The target is the Lachnospiraceae acyl-ACP--UDP-N-acetylglucosamine O-acyltransferase, or possibly one domain of it.

Target sequence: MKEYEVIQEITNACGGSNVPQTTITEMELEDIEAYVKSKHPKDFDRAVREEMEDGGVKYTLALGAVTYKYVFNEI

Starting nanobody, numbered sequentially along the chain: DVQLVESGGGVVQPGGSLRLSCVASGYTLSSITMGWYRQAPGKEREKVAHITVFGTKSYADSAKGRFTISRDESKNTVYLQMNSLRPEDTAAYYCRALRFVGLETYWGQGTLVTVSS

Co-folded model of the target and the binder:
Amino acid sequence: MKEYEVIQEITNACGGSNVPQTTITEMELEDIEAYVKSKHPKDFDRAVREEMEDGGVKYTLALGAVTYKYVFNEI
Amino acid sequence: DVQLVESGGGVVQPGGSLRLSCVASGYTLSSITMGWYRQAPGKEREKVAHITVFGTKSYADSAKGRFTISRDESKNTVYLQMNSLRPEDTAAYYCRALRFVGLETYWGQGTLVTVSS
């Protein structure tokens, strides 16, 4: 188990607002990939993972008009 | 966009102290998460300290017990207090911010710290 700062950003181009919904939490996780898959079981194969310059890990799911982004920063 | 300006670097003797400052502009500290990184010549950049928007602090093993990260929201500033400095702490020190909207990383230009006898 490791502790993470987890940032989720949801952007909906069709919602009439360009302001994304952002949630920041701190949680213990054994497997950050499993966490993202649990949130998107049908679409996880479309997720793009990248290692950020600062050592954080980012997942992006572009699902039509809705894009989900997750950033995991180990604390 | 976020602009980060580091200051406080300089030349100090081993055992000395320095306080680095990183002033964020364009966003308040409540909308970004911040950390300190360093890079010595010929080495990879490494995390030194991180502070979350909730105030939770974490440190690299090399910094624990000697360095303290803190923030002052009224001045939109994050600090790194470095005590008991050693020659191996010599590096360019960079402030890093992650903007919550867009999840993009921003870096300052760096401030040089030299620890020499």

All structures and binding effects described here are computed, and none has been measured.

One would expect the Val53Ile mutant to bind about as tightly as the template, the best design so far and at this point the starting nanobody. Val53 in CDR2 only grazes the target's Glu5 and Ile24, whereas the longer isoleucine rests against Ile24. The added hydrophobic contact brings no evident benefit, and valine stays.

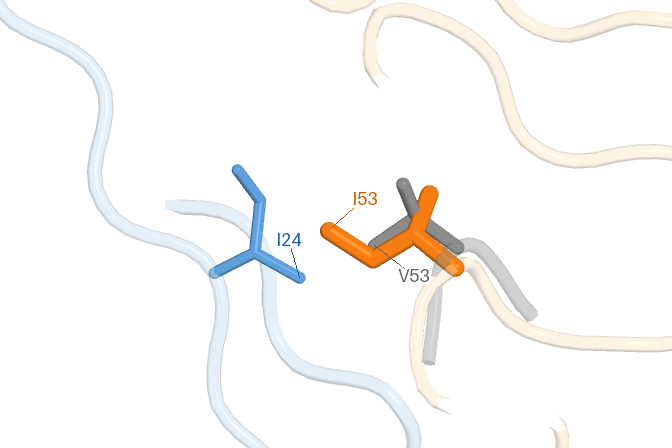
Val53Ile beside the target's Ile24, with the old side chain in gray, the new one in orange and target residues in blue. Here and below, any dashes link polar atoms that lie close in one sampled model; the text counts only contacts that most of the models share.

Should Thr52Trp + Phe54Trp + Ser58Arg be introduced, recognition of the target is predicted to deteriorate sharply. In the template's CDR2, Thr52 lies against the target's Glu5 and Ile75 and hydrogen-bonds to Glu26, Phe54 covers the strand from Ile24 to Glu26, and Ser58 meets Ile75. The mutant cannot be placed reliably on the target. Three enlarged side chains probably overfill this surface, although their effects cannot be separated.

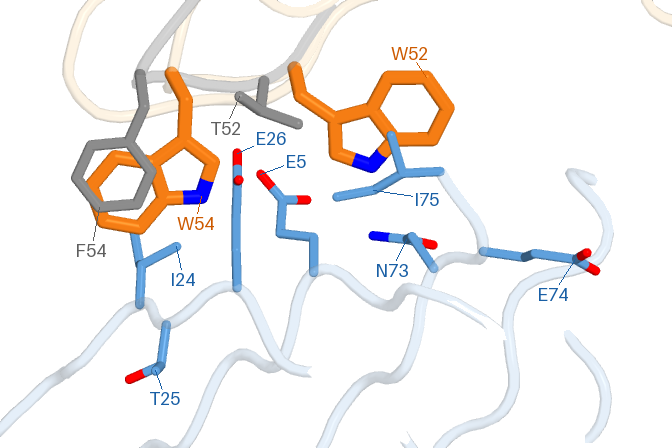
Thr52Trp and Phe54Trp near the target's Glu5, Ile24, Thr25, Glu26 and Ile75.

Relative to the template, Phe54Tyr + Ser58Thr + Gly102Pro makes the modelled interaction far weaker, and no dependable binding mode emerges. The CDR2 mutations add only a hydroxyl and a methyl group. In CDR3, however, Gly102 hydrogen-bonds through its backbone to the target's Glu9, and proline both lacks an amide hydrogen and restricts the backbone. It is the likeliest cause, though it is not tested alone.

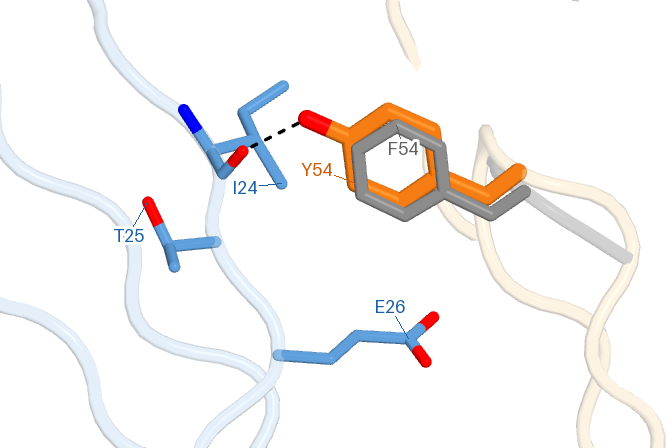
Phe54Tyr beside the target's Ile24, Thr25 and Glu26.

The complex formed with Thr33Ser + Phe54Leu + Val101Arg is likely tighter than that of the template. Ser33 in CDR1 keeps the hydrogen bond to the target's Glu5 with less bulk, and Leu54 retains contact with Glu26 while releasing Ile24 and Thr25. Arg101 in CDR3 stays against the target's Pro20, adds a backbone hydrogen bond to Glu9, and brings positive charge to an acidic protein.

Elsewhere, the backbones of the binder's Val53 and Gly102 gain hydrogen bonds to Glu5 and Lys58 respectively, and its Phe100 reaches Thr22, while His50 loses its packing with Asn73. The loops appear to seat better, but no single mutation can be credited. All three are carried into the new template.

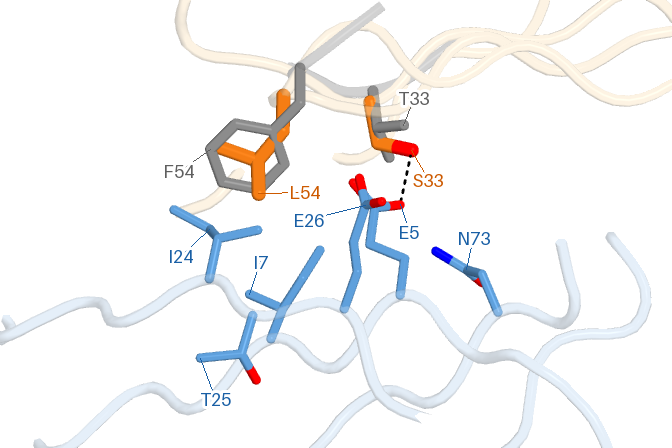
Phe54Leu and Thr33Ser near the target's Glu5, Ile7, Ile24, Thr25 and Glu26.

One would expect the Thr52Asp mutant to bind much more weakly than this template. Threonine fits among the target's Glu5, Glu26 and Ile75, offering a hydroxyl to Glu26 and a methyl group for packing. Aspartate would place a negative charge between the glutamates, and the resulting repulsion could explain why no credible complex is obtained.

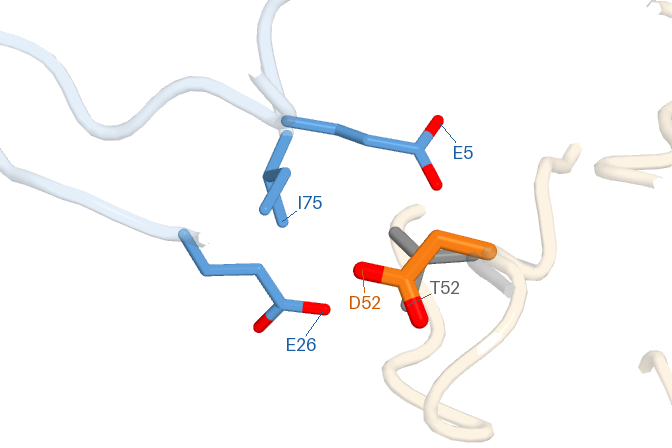
Thr52Asp, laid onto the template's pose, with the target's Glu5, Glu26 and Ile75.

With Ser33Arg + Thr105Ser, recognition is predicted to deteriorate severely. The template's Ser33 hydrogen-bonds to the target's Glu5, and Thr105 in CDR3 both touches and hydrogen-bonds to the target's Asp54. The mutant's position is too uncertain to assign contacts. Arginine may be too long for its site, and serine gives up a methyl group, so either could contribute.

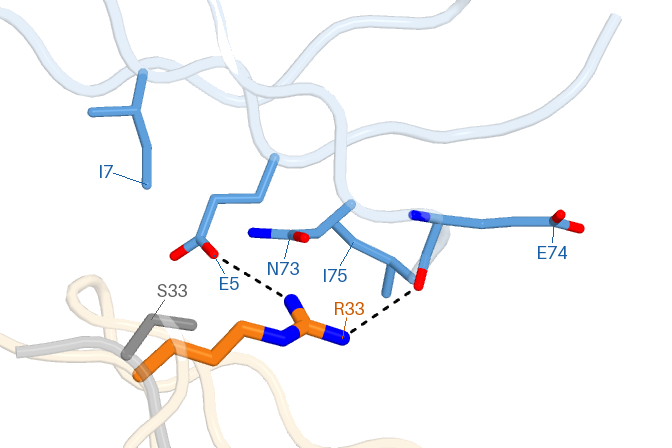
Ser33Arg near the target's Glu5, Ile7 and Asn73.

Ser33His + Val53Arg + Phe100Asn makes the computed interaction far weaker than the template's, again without a well-defined complex. A ring replaces the small hydroxyl side chain at the target's Glu5, a long charged group replaces the valine against Ile24, and a polar amide replaces the CDR3 phenyl ring spanning Ile7, Thr22 and Ile24. Crowding and lost hydrophobic contact are both plausible causes.

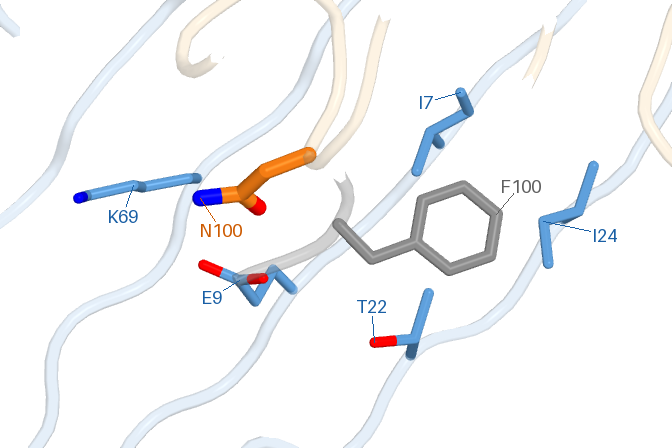
Phe100Asn, laid onto the template's pose, near the target's Ile7, Glu9, Thr22 and Ile24.

The complex bearing Phe100Tyr is likely looser than the template's. Tyrosine keeps contact with the target's Thr22 but leaves Ile7 and Ile24. Further along CDR3, Arg101 loses its backbone bond to the target's Glu9, Gly102 its backbone bond to Lys58, and Glu104 its salt bridge to Lys58. Accommodating the extra hydroxyl seems to shift the ring and the loop with it.

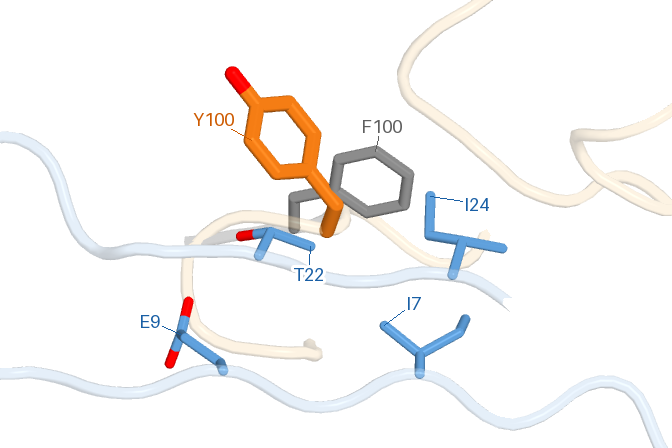
Phe100Tyr with the target's Ile7, Glu9, Thr22 and Ile24.

One would expect the Lys57Thr + Phe100Asn mutant to bind more weakly than the template. Position 57 in CDR2 makes no lasting contact with either side chain. Asn100 merely brushes the target's Glu9 and Thr22, leaving the isoleucines that phenylalanine covers. Poor pairing of an amide with this hydrophobic patch is the simpler explanation, although an indirect effect of Thr57 remains possible.

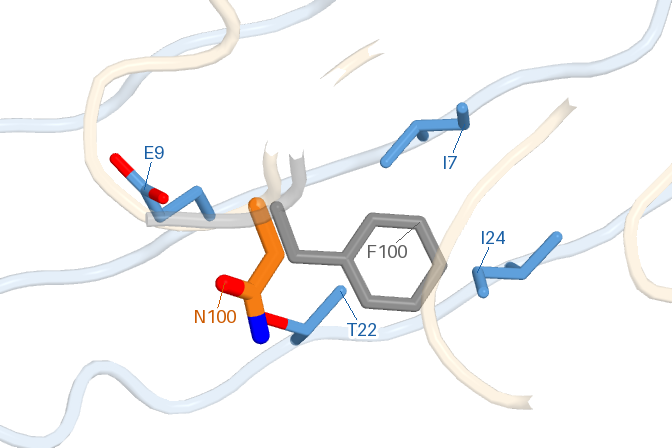
Phe100Asn with the target's Ile7, Glu9, Thr22 and Ile24.

Should Arg96Gln + Gly102Lys + Leu103Pro be made, recognition is expected to suffer greatly. In the template's CDR3, Arg96 forms a salt bridge with the target's Asp54 and a hydrogen bond with Asn73, while the backbone of Gly102 binds Glu9 and Lys58. Leu103 nestles among Ile7, Glu9, Lys69 and Val71, with its own backbone bond to Lys58. The mutant finds no reliable placement, perhaps because lysine and proline distort a segment that binds through its main chain.

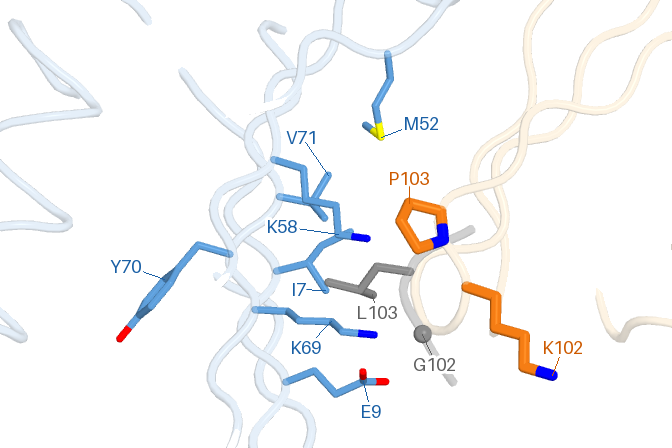
Leu103Pro and Gly102Lys near the target's Ile7, Glu9, Lys58, Lys69 and Val71.

Relative to the template, Ser33Ile makes the predicted interaction much weaker, leaving the binding mode unresolved. Isoleucine cannot replace serine's hydrogen bond to the target's Glu5, and it would press a larger nonpolar group against that carboxylate. The starting threonine is also branched but is tolerated, which points to the missing hydroxyl or the added size.

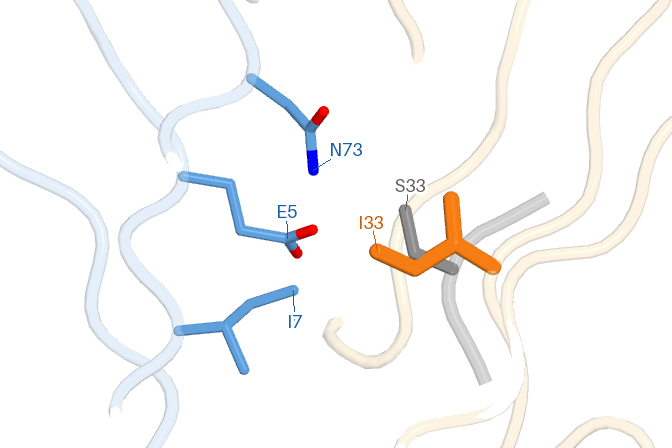
Ser33Ile beside the target's Glu5, Ile7 and Asn73.

The complex bearing Ser33Arg alone is likely far looser than the template's, and its geometry cannot be established. Arginine could in principle pair with the target's Glu5, but the site that serine fills apparently has no room for it. This mutation is therefore sufficient to account for the earlier result with Thr105Ser, whose own effect remains unknown.

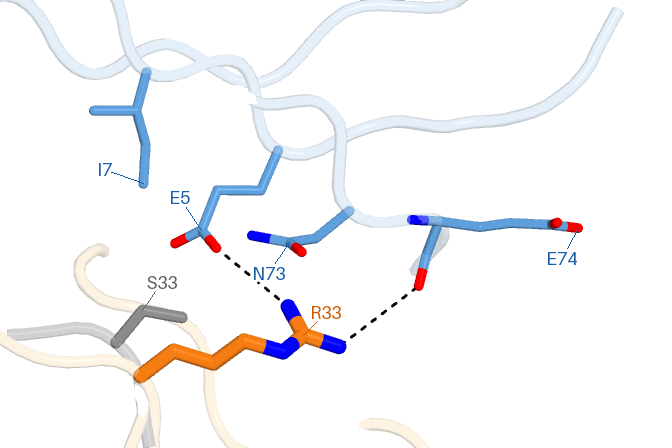
Ser33Arg with the target's Glu5, Ile7, Asn73 and Glu74.

One would expect the Arg96Ser mutant to bind more tightly than the template. Arginine, at the base of CDR3, engages the target's Asp54 and Asn73, whereas serine makes no persistent contact. The contacts thus do not explain the gain. Possibly the cost of confining and desolvating a long charged side chain exceeds what its salt bridge returns. Ser96 becomes part of the template.

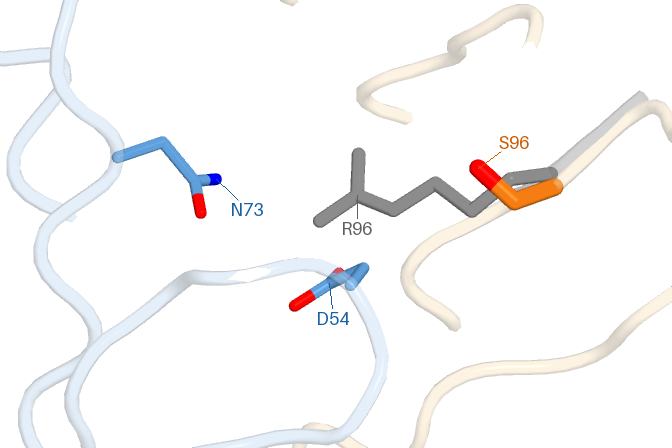
Arg96Ser near the target's Asp54 and Asn73.

With Phe100Thr, recognition is predicted to continue essentially unaltered. Threonine only skims the patch formed by the target's Ile7, Thr22 and Ile24, and the binder's Arg101 loses its backbone bond to Glu9. Meanwhile the binder's Leu54 moves into contact with Ile24, which may compensate. The aromatic ring is evidently dispensable, but the template keeps it for lack of a gain.

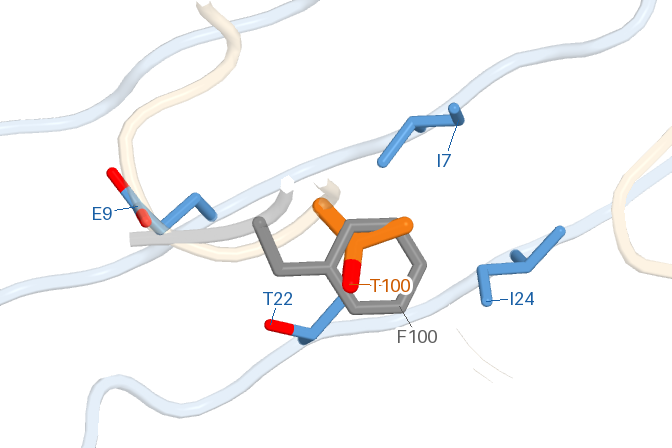
Phe100Thr with the target's Ile7, Glu9, Thr22 and Ile24.

Ile32Met + Ser96Arg makes the modelled interaction weaker than the template's. Position 32 in CDR1 has no stable contact with the target before or after. The restored Arg96 recovers its salt bridge to the target's Asp54, yet the backbone bonds from the binder's Arg101 to Glu9 and Gly102 to Lys58 disappear. The result agrees with the earlier preference for serine, although the share of Met32 is not isolated.

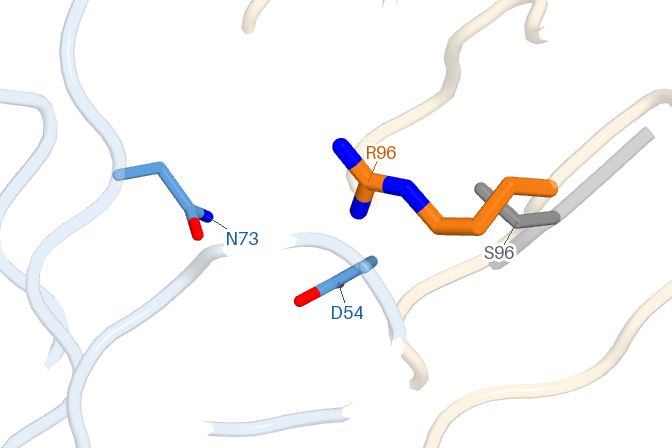
Ser96Arg near the target's Asp54 and Asn73.

The complex bearing Gly102Arg + Leu103Ala is likely much looser than the template's, and no trustworthy arrangement is found. Arginine adds bulk where the glycine backbone approaches the target's Glu9 and Lys58, while alanine is too short to fill leucine's place among Ile7, Lys69 and Val71. Even without proline, this segment seems sensitive to a change in shape.

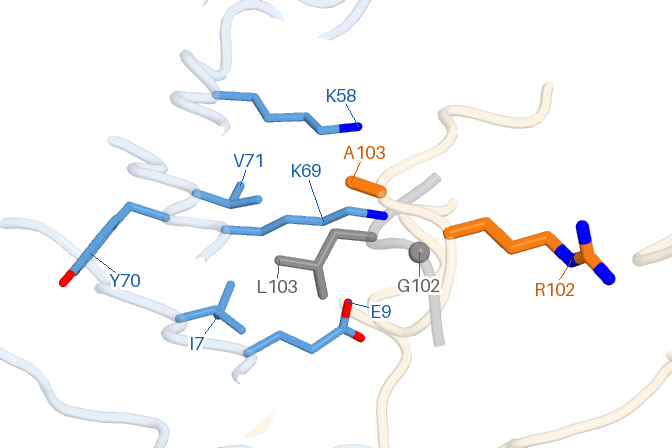
Leu103Ala and Gly102Arg near the target's Ile7, Glu9, Lys58, Lys69 and Val71.

One would expect the His50Ile + Glu104Tyr mutant to bind far more weakly than the template. His50 in CDR2 makes only glancing contact with the target's Glu5 and Asn73, as does Glu104 in CDR3 with Lys58. Such light contacts do little to explain the loss of a defined complex, though both mutations put more hydrophobic groups beside polar target residues.

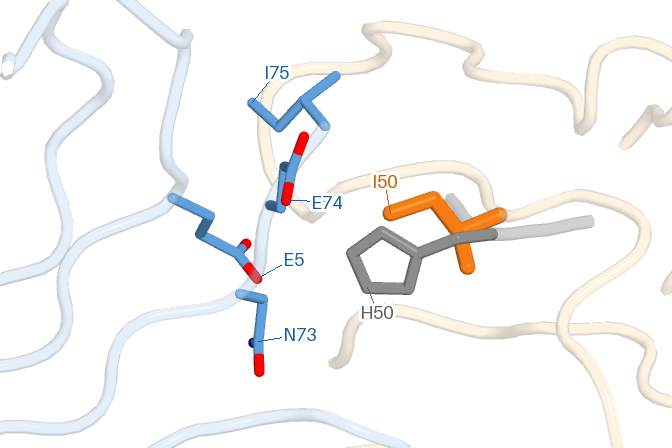
His50Ile near the target's Glu5, Asn73, Glu74 and Ile75.

Should Thr52Asn + Leu103Phe be introduced, recognition is predicted to decline steeply, with no convincing placement on the target. Asparagine can donate hydrogen bonds but lacks the shape with which threonine fits the target's Glu5, Glu26 and Ile75. Phenylalanine is hydrophobic but may be too broad and rigid for leucine's site by Ile7 and Val71. Either mismatch could be responsible.

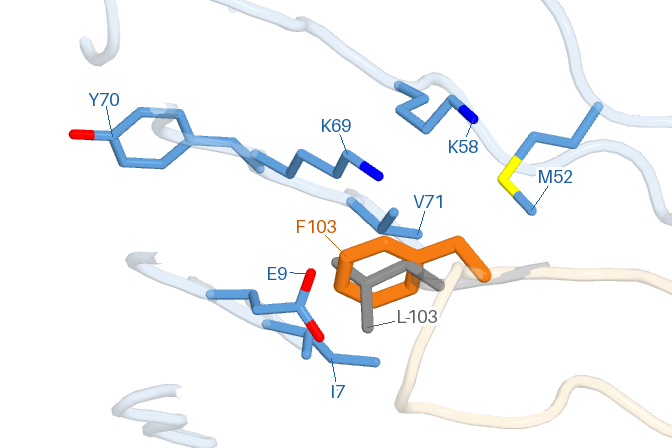
Leu103Phe among the target's Ile7, Glu9, Lys58, Lys69 and Val71.

Relative to the template, Ile32Met + Phe100Thr makes the predicted interaction far stronger. Thr100 now sits against the target's Ile7 and the binder's Leu54 against Ile24, so together they cover the isoleucines that phenylalanine spanned. The backbone bonds from Arg101 to the target's Glu9 and from Gly102 to Lys58 are lost, and Met32 still makes no sustained contact. Because Phe100Thr alone is neutral on the same template, Met32 makes the difference in this background. The contacts do not show how, but it may alter the internal packing that supports the loops. Both mutations are retained.

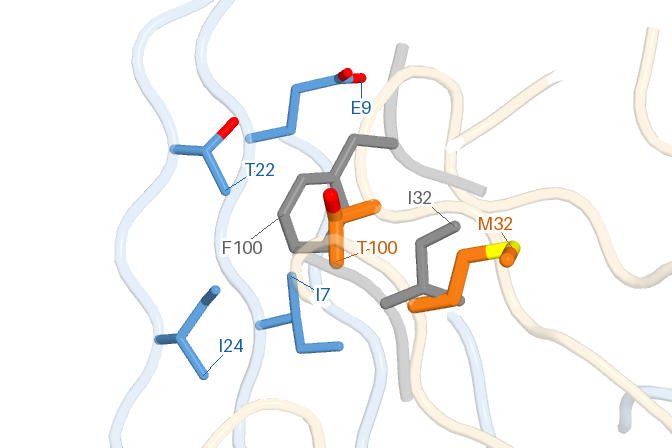
Phe100Thr and Ile32Met, shown with the target's Ile7, Glu9, Thr22 and Ile24.

This mutant is the best design overall, with a confidently modelled interface and much stronger predicted binding than the starting nanobody. It carries Ile32Met + Thr33Ser + Phe54Leu + Arg96Ser + Phe100Thr + Val101Arg.

Final sequence: DVQLVESGGGVVQPGGSLRLSCVASGYTLSSMSMGWYRQAPGKEREKVAHITVLGTKSYADSAKGRFTISRDESKNTVYLQMNSLRPEDTAAYYCSALRTRGLETYWGQGTLVTVSS

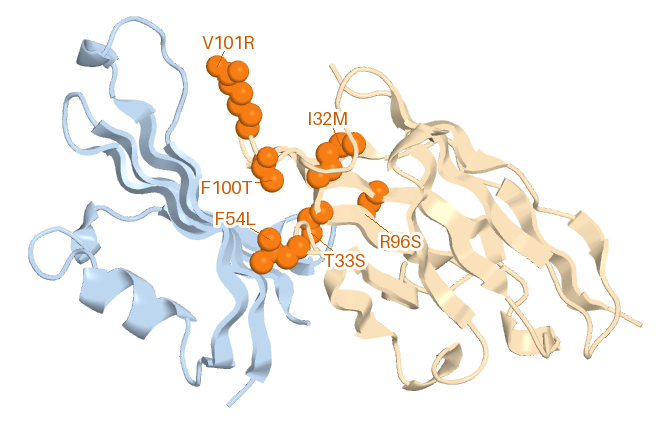
The final complex, with the target in pale blue, the binder in pale orange and side chains that differ from the start as orange spheres.

The predictions favor a binder that meets this target's exposed glutamates with small hydroxyl side chains: Ser33 at Glu5, and Thr52 and Thr56 at Glu26. They favor compact nonpolar contacts on the neighboring strands, with the binder's Val53 and Leu54 on Ile24, Thr100 on Ile7, Leu98 on Val71, and Leu103 among Ile7, Lys69 and Val71. Thr100 is preferred when paired with Met32, which itself lies off the interface.

In the favored CDR3, Arg101 lies against the target's Pro20 and bonds to the backbone of Asn18, Gly102 presents its backbone to Glu9, and Glu104 pairs with Lys58. The target's Glu53 and Asp54 loop is held by neutral hydrogen-bonding residues, the binder's Tyr37, Thr105 and Trp107, with serine preferred to a salt-bridging arginine at position 96. On the binder, the predictions argue against bulk at position 33, negative charge at 52, tyrosine and probably asparagine at 100, and, on the evidence of combined mutations only, any replacement of Gly102 or Leu103.